User: The target is the anti-sigma-factor antagonist from Thioalkalivibrio.

Target sequence: MLEGATLRFSGPLTFATAPALMARGEELLPRLPPSAALDLSGATRVDSAGIALLVEFWRQRERAGARLVWTAVPEDLRPLLVLYRLEELLGPDPAV

Starting minibinder: PTPEQLRKVKRYARAFRRHFKENPIPHPLLVLIYILLMIIIERRGRGRRAEAALRIAKAVALHVLEHKLHEIKDEEIKEILREIVAL

Here is the predicted structure of the unmutated complex.
Amino acid sequence: MLEGATLRFSGPLTFATAPALMARGEELLPRLPPSAALDLSGATRVDSAGIALLVEFWRQRERAGARLVWTAVPEDLRPLLVLYRLEELLGPDPAV
Amino acid sequence: PTPEQLRKVKRYARAFRRHFKENPIPHPLLVLIYILLMIIIERRGRGRRAEAALRIAKAVALHVLEHKLHEIKDEEIKEILREIVAL
Repeated sequence: MLEGATLRFSGPLTFATAPALMARGEELLPRLPPSAALDLSGATRVDSAGIALLVEFWRQRERAGARLVWTAVPEDLRPLLVLYRLEELLGPDPAV
Repeated sequence: PTPEQLRKVKRYARAFRRHFKENPIPHPLLVLIYILLMIIIERRGRGRRAEAALRIAKAVALHVLEHKLHEIKDEEIKEILREIVAL
């Protein structure tokens, strides 16, 4: 669901849902402004396929010269971000 | 990463692509590693984000080798994981 500069996903981000979510992301990501947010507050479950999907969304925005910031990361997802050290890739990078 | 490391990363990415063609439902952590290798390649191995992507790829590869090795059947991929950890 696209709300201004924010793309929100609801429900499970898993192996079972990843193909549909990828297709939706391909439709919606290009419509976001150059600085946009991916709101994860509605994510009910995330497995490793979901994490790969989210990193791929981030990569596609970065390739287009745009930024995609993950917001409202569920507490259940945060240990996986630490385990894979993804915060080092996705965290704020002062462009100046 | 060094120019030598970047050449290896490019070779590993090609091997992952072959693996995915032969295995339509690949292990999700292999997909994640592949995406990280592509980030490194796209940035020409330069900058903080390319270096972060390399560190993350090594950490995920190590995690697979230590905890998920039984879920990986492809011997070429197992060797590549060991090589990634050693980068």

Model: All structures and binding outcomes here are computed predictions, not measurements.

User: The first design puts phenylalanine in place of the binder's Met38 and valine in place of its Ile56. Met38, in helix 2, rests on the target's Arg59; Ile56, in helix 3, meets the target's Arg85, Leu86 and Leu89. Which way, if any, does predicted binding move?

Model: Downward, and the complex has no reliable pose. A rigid ring may fit poorly where flexible methionine lay, or valine may pack less well, but the effects can't be separated. The starting sequence remains the working design.

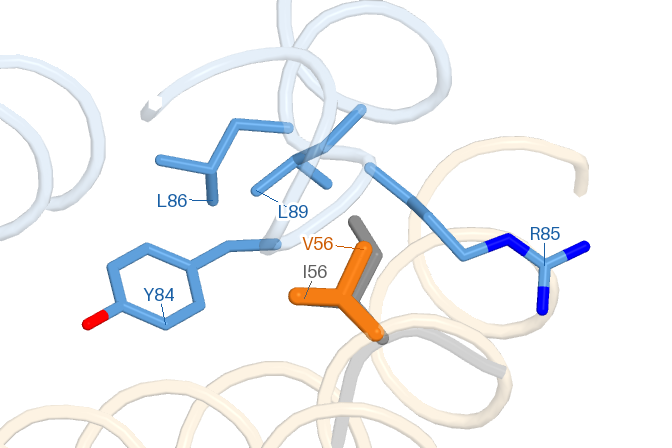
Valine in place of Ile56 near the target's Tyr84, Arg85, Leu86 and Leu89, overlaid on the earlier pose, with the old side chain gray, the new orange and target residues blue. Only one of the repeated predictions is pictured each time, with dashes for its possible hydrogen bonds; only those that persist from model to model count as bonds in the text.

User: Keep that valine for Ile56, but pair it with proline in place of the binder's Ala52, which touches the target's Glu88. Does modelled affinity rise or fall?

Model: It falls, so neither is kept. The binder's placement is again uncertain. Proline lacks the backbone hydrogen-bond donor a helix needs and may distort helix 3, though the valine could also be responsible.

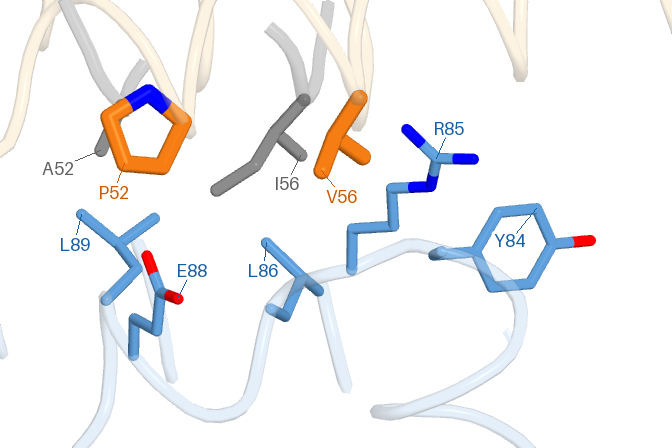
Valine for Ile56 and proline for Ala52, with the target's Tyr84, Arg85, Leu86, Glu88 and Leu89.

User: Is methionine in place of the binder's Pro1, with arginine in place of Met38, a predicted gain or loss? Pro1 has no lasting target contact, while Met38 lies against the target's Arg59.

Model: A large predicted gain, and this becomes the working design. Met1 finds no lasting contact either, and Arg38 brings a positive charge close to the target's positive Arg59. The contacts don't explain the improvement, and neither replacement can be credited alone.

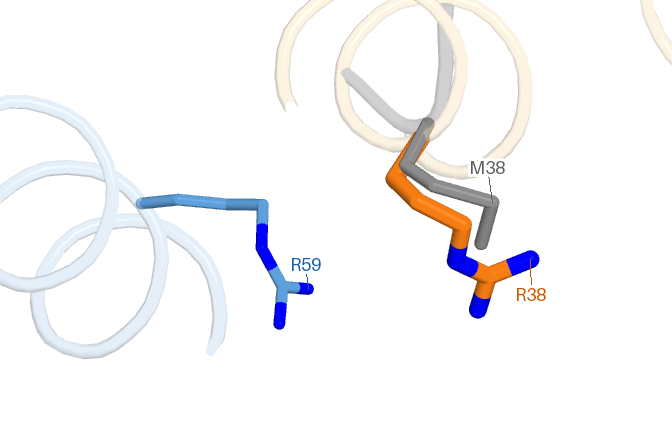
Arginine in place of Met38, beside the target's Arg59.

User: The binder's Ile39 packs against the target's Trp58, Arg59 and Leu89. The binder's Arg49 touches Trp58, forms a salt bridge with Glu62, lies near Arg67 and hydrogen-bonds to Gly91's backbone. What do methionine in place of Ile39 and tyrosine in place of Arg49 do to computed affinity?

Model: They reduce it sharply, leaving no dependable pose, and are dropped. Methionine may fill the hydrophobic patch less snugly than branched isoleucine, or tyrosine's ring may be awkward beside the target's Trp58.

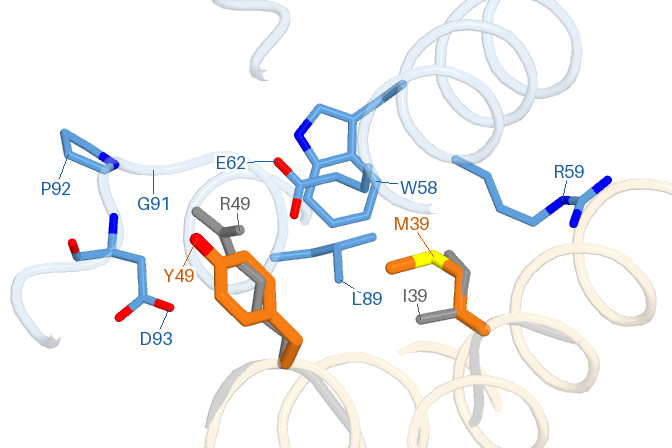
Tyrosine for Arg49 and methionine for Ile39, overlaid on the earlier pose near the target's Trp58, Arg59, Glu62 and Leu89.

User: Next come methionine in place of the binder's Leu37, which has no regular target contact, and alanine in place of Ile56, which now meets the target's Tyr84, Arg85, Leu86 and Leu89. Where does predicted binding go?

Model: Far upward, making this the working design. Met37 has no regular contact either, and Ala56 only grazes the target's Tyr84, Arg85 and Leu86. However, the binder's Ala59 now settles against Tyr84 and Arg85. Perhaps the smaller side chain lets helix 3 sit closer, although Met37 may contribute indirectly.

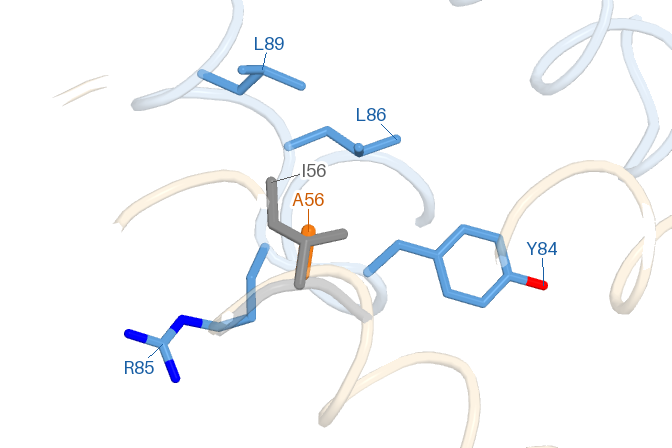
Alanine in place of Ile56, with the target's Tyr84, Arg85, Leu86 and Leu89.

User: The binder's Leu32, in helix 2, contacts the target's Ala52, Val55 and Tyr84. The binder's Arg55, in helix 3, lies against the like-charged Arg85 and forms a salt bridge with Glu88. With glutamine in place of Leu32 and leucine in place of Arg55, is affinity expected to be gained or lost?

Model: Much is lost in the prediction, and no convincing pose emerges, so both are discarded. Burying glutamine's polar amide on a hydrophobic surface is plausibly costly. Leucine also cannot form the salt bridge.

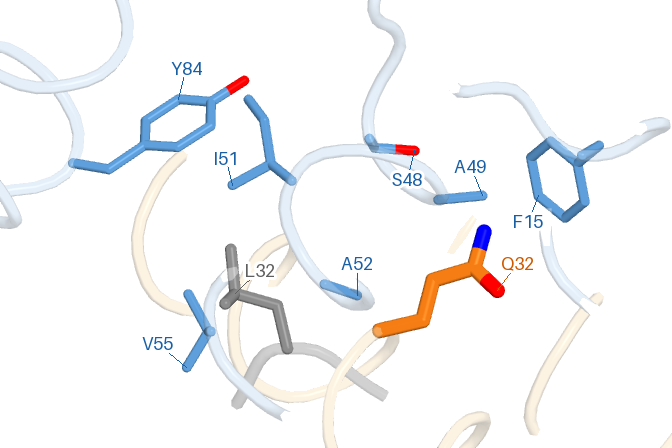
Glutamine in place of Leu32, near the target's Ile51, Ala52, Val55 and Tyr84.

User: The binder's Ile35 lies across the target's Ala52, Val55, Glu56 and Arg59, and the binder's Arg43 pairs with the target's Glu62. Would methionine in place of Ile35 and leucine in place of Arg43 help or hurt modelled binding?

Model: They hurt it greatly in the model, which can't place the binder with confidence. The working design stands. Leucine removes a salt bridge from the end of helix 2, and the longer methionine may fit poorly; either could account for it.

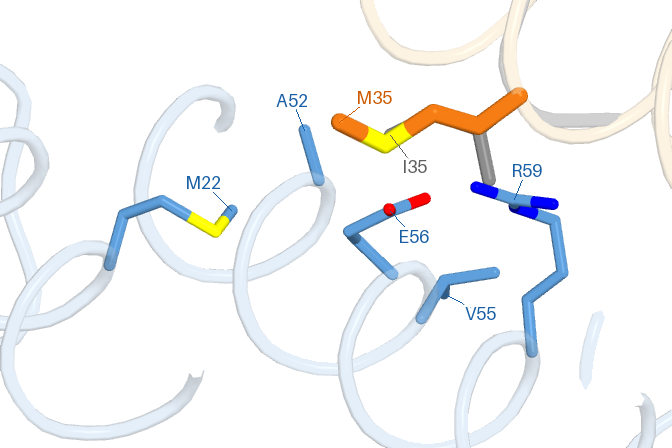
Methionine in place of Ile35, overlaid on the earlier pose near the target's Ala52, Val55, Glu56 and Arg59.

User: What happens to predicted affinity with glutamate in place of the binder's Arg48 and arginine in place of its Ala52? Arg48 just brushes the target's Glu88, while Ala52 sits against Glu88 and Leu89.

Model: It stays about level, and the pair isn't adopted. Glu48 touches the target's Pro94. Arg52 keeps alanine's contacts and adds hydrogen bonds to the backbone of Glu88 and Pro92, but the binder's Ile39 loses the target's Leu89. The gains and that loss may cancel.

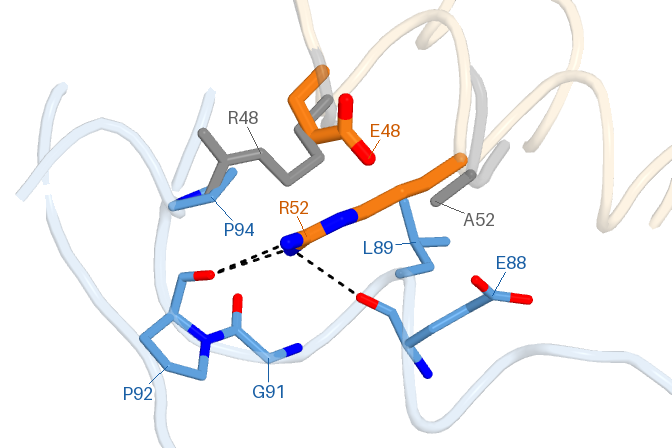
Arginine for Ala52 and glutamate for Arg48, with the target's Glu88, Leu89, Pro92 and Pro94.

User: Now take isoleucine in place of the binder's Leu36 and proline in place of its Ile39. Leu36 lightly touches the target's Val55, Leu86 and Leu89; Ile39 rests on Trp58, Arg59 and Leu89. In what direction does computed binding move?

Model: Steeply downward, so both are set aside. The binder takes a different pose, with Ile36 on the target's Ala52 and Pro39 on its Phe15. Proline probably disturbs helix 2 while giving up isoleucine's packing, though the replacement at 36 may add to the shift.

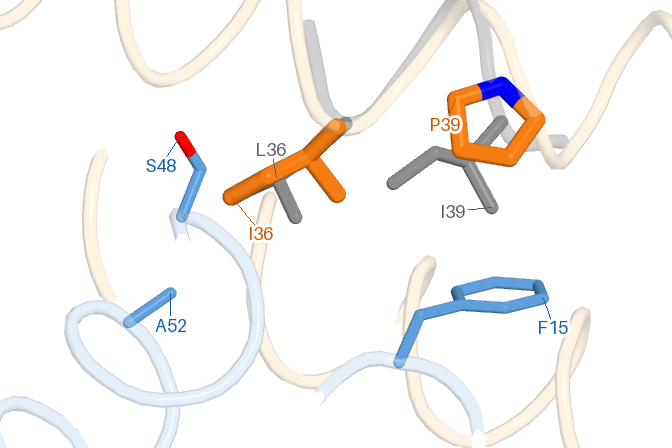
Proline for Ile39 and isoleucine for Leu36 near the target's Phe15, Ser48 and Ala52, with the earlier binder overlaid on this design's pose.

User: In the working design, the binder's Arg49 leans on the target's Trp58 and hydrogen-bonds to Leu89's backbone, and the binder's Arg55 meets Arg85 and pairs with Glu88. Do lysine in place of Arg49 and glutamine in place of Arg55 gain or lose predicted affinity?

Model: Neither; predicted affinity is roughly conserved, and the working design stays. Lys49 contacts the target's Trp58 and Glu62, forming a salt bridge with the latter. Gln55 only skims Arg85, giving up both the Glu88 bridge and the nearby like charge. That looks like an even trade, suggesting the Glu88 bridge is dispensable.

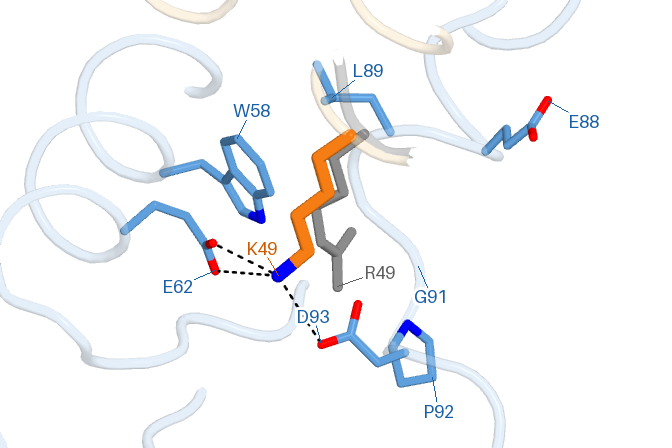
Lysine in place of Arg49, near the target's Trp58, Glu62 and Leu89.

User: The binder's Glu42, in helix 2, packs and forms salt bridges with the target's Arg59 and Arg63. Is serine in place of Glu42, plus histidine in place of Arg49 beside the target's Trp58 and Leu89, a modelled gain or loss?

Model: A modelled loss, so it isn't carried forward. His49 keeps the target's Trp58 and hydrogen-bonds to Glu62, but Ser42 holds no steady contact, and the binder's Ile39 slips off Leu89. Short, neutral serine cannot pair with the arginines, a likely cause, though histidine may share responsibility.

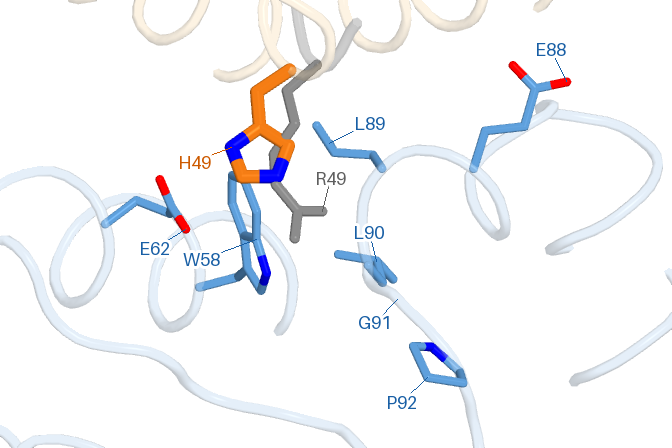
Histidine in place of Arg49, near the target's Trp58, Glu62 and Leu89.

User: The binder's Leu29 sits on the target's Ser48 and Tyr84, and its Leu32 on Ala52, Val55 and Tyr84. What do isoleucine in place of Leu29 and phenylalanine in place of Leu32 do to expected affinity?

Model: They lower it in the prediction, and both leucines stay. Phe32 keeps leucine's partners and also reaches the target's Ile51 and Leu86. Yet Ile29 scarcely meets Ser48 and Tyr84, and the binder's Pro28 leaves Ser48. The ring may prop this end of helix 2 away, or isoleucine's branching may suit position 29 poorly.

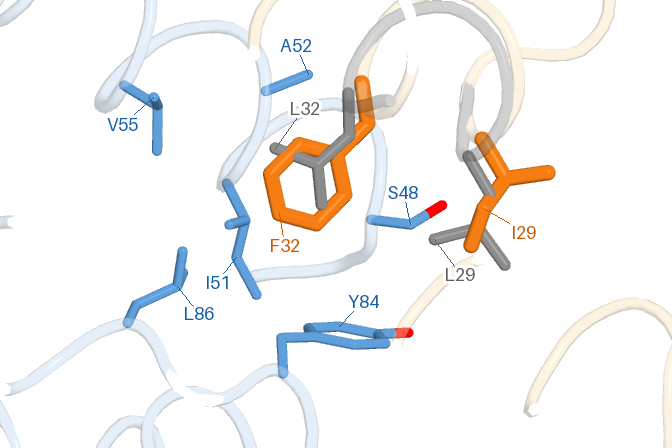
Phenylalanine for Leu32 and isoleucine for Leu29, with the target's Ser48, Ile51, Ala52, Val55, Tyr84 and Leu86.

User: Consider histidine in place of the binder's Leu36, which grazes the target's Val55, Leu86 and Leu89, and phenylalanine in place of Glu42, the partner of the target's Arg59 and Arg63. Which way does predicted binding shift?

Model: Far downward, without a trustworthy pose, so neither is retained. Phenylalanine, like serine, removes the negative charge facing the arginines, while histidine puts a polar ring among hydrophobic side chains. Both could contribute.

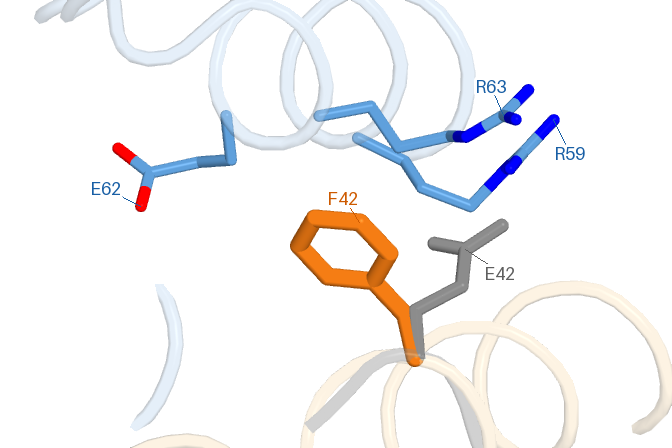
Phenylalanine in place of Glu42, overlaid on the earlier pose near the target's Arg59, Glu62 and Arg63.

User: Another design has tyrosine in place of the binder's Leu32, facing the target's Ala52, Val55 and Tyr84, and asparagine in place of the binder's Ala52, facing Glu88 and Leu89. Does it gain or lose computed affinity?

Model: It loses heavily in the computation, and its pose is unresolved. The working design holds. Glutamine, phenylalanine and tyrosine at 32 all appear in designs predicted to bind less well, suggesting that leucine's size and nonpolar character suit the site. Each came with another replacement, however, and asparagine may itself weaken helix 3.

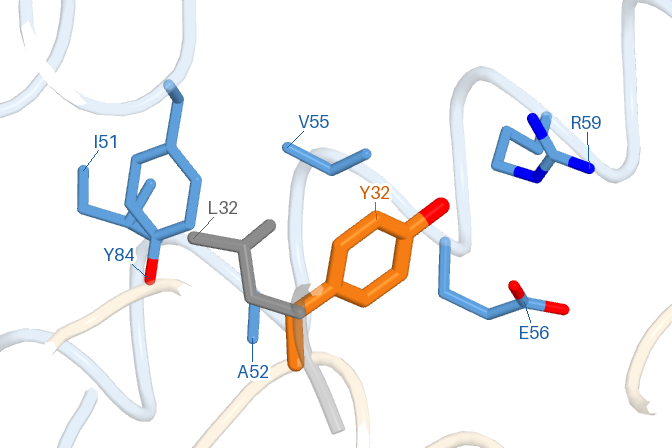
Tyrosine in place of Leu32, near the target's Ile51, Ala52, Val55 and Tyr84.

User: Are threonine in place of the binder's Ile35 and proline in place of its Arg49 a predicted gain or loss? Ile35 covers the target's Ala52, Val55, Glu56 and Arg59; Arg49 contacts Trp58 and Leu89's backbone.

Model: Seemingly neither; the prediction is a wash, and the pair isn't taken up. Thr35, branched like isoleucine, keeps the target's Val55, Glu56 and Arg59. Pro49 only brushes Trp58 and Leu89, so arginine's contacts appear optional. Proline may be tolerated because 49 lies near the start of helix 3.

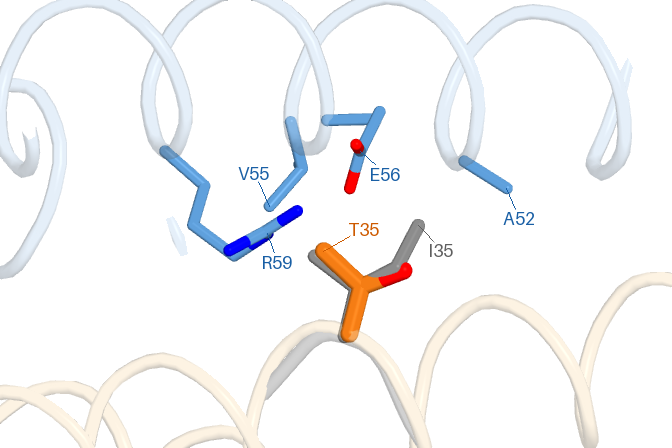
Threonine in place of Ile35, with the target's Ala52, Val55, Glu56 and Arg59.

User: What do tryptophan in place of the binder's Leu36 and glycine in place of its Ala56 do to modelled affinity? Leu36 lightly contacts the target's Val55, Leu86 and Leu89, and Ala56 skims Tyr84, Arg85 and Leu86.

Model: They cut it severely in the model, leaving the placement in doubt, and aren't kept. Tryptophan may be too bulky for this space, and flexible glycine may loosen helix 3.

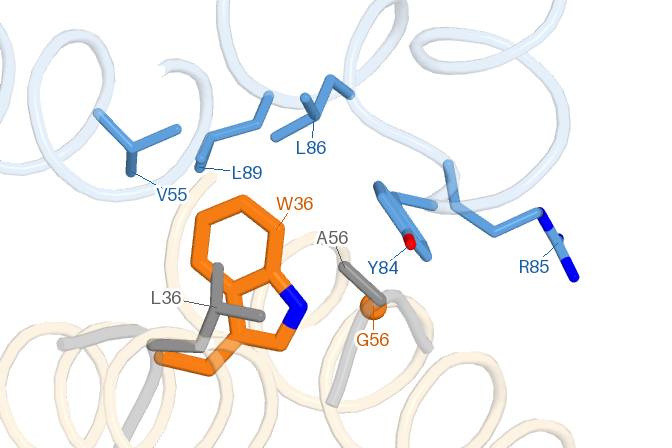
Tryptophan for Leu36 and glycine for Ala56, with the target's Val55, Tyr84, Arg85, Leu86 and Leu89.

User: Which design is best overall, and what does this target want?

Model: The best carries Met1, Met37, Arg38 and Ala56. It has a confidently modelled interface and is predicted to bind far better than the start.

Its sequence: MTPEQLRKVKRYARAFRRHFKENPIPHPLLVLIYILMRIIIERRGRGRRAEAALRAAKAVALHVLEHKLHEIKDEEIKEILREIVAL

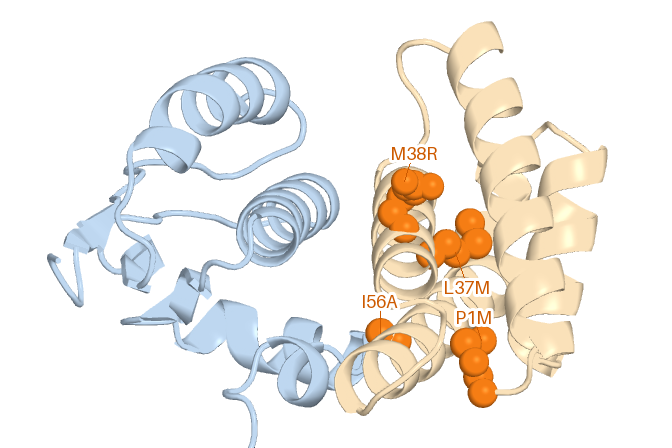
The final complex, with the target pale blue, the binder pale orange and side chains differing from the start as orange spheres.

Since replacements came in pairs, individual preferences are inferences. The predictions favor an aliphatic face on binder helix 2: Leu29 and Leu32 against the target's Ser48, Ala52, Val55 and Tyr84, Leu36 near Leu86, and Ile39 against Trp58 and Leu89. Binder position 35 accepts isoleucine or threonine, while the binder's Ile25 and Pro28 cover the target's Phe15.

They also favor complementary charges, with the binder's Glu42 facing the target's Arg59 and Arg63, and its Arg43 facing Glu62. On helix 3, alanine at 56 accompanies packing of the binder's Ala59, Val60 and His63 against the target's Tyr84. Binder positions 48, 49, 52 and 55 allow some variation.

The predictions argue against rings or polar groups at binder positions 32 and 36, losing the negative charge at 42, and proline or glycine in the body of either contacting helix.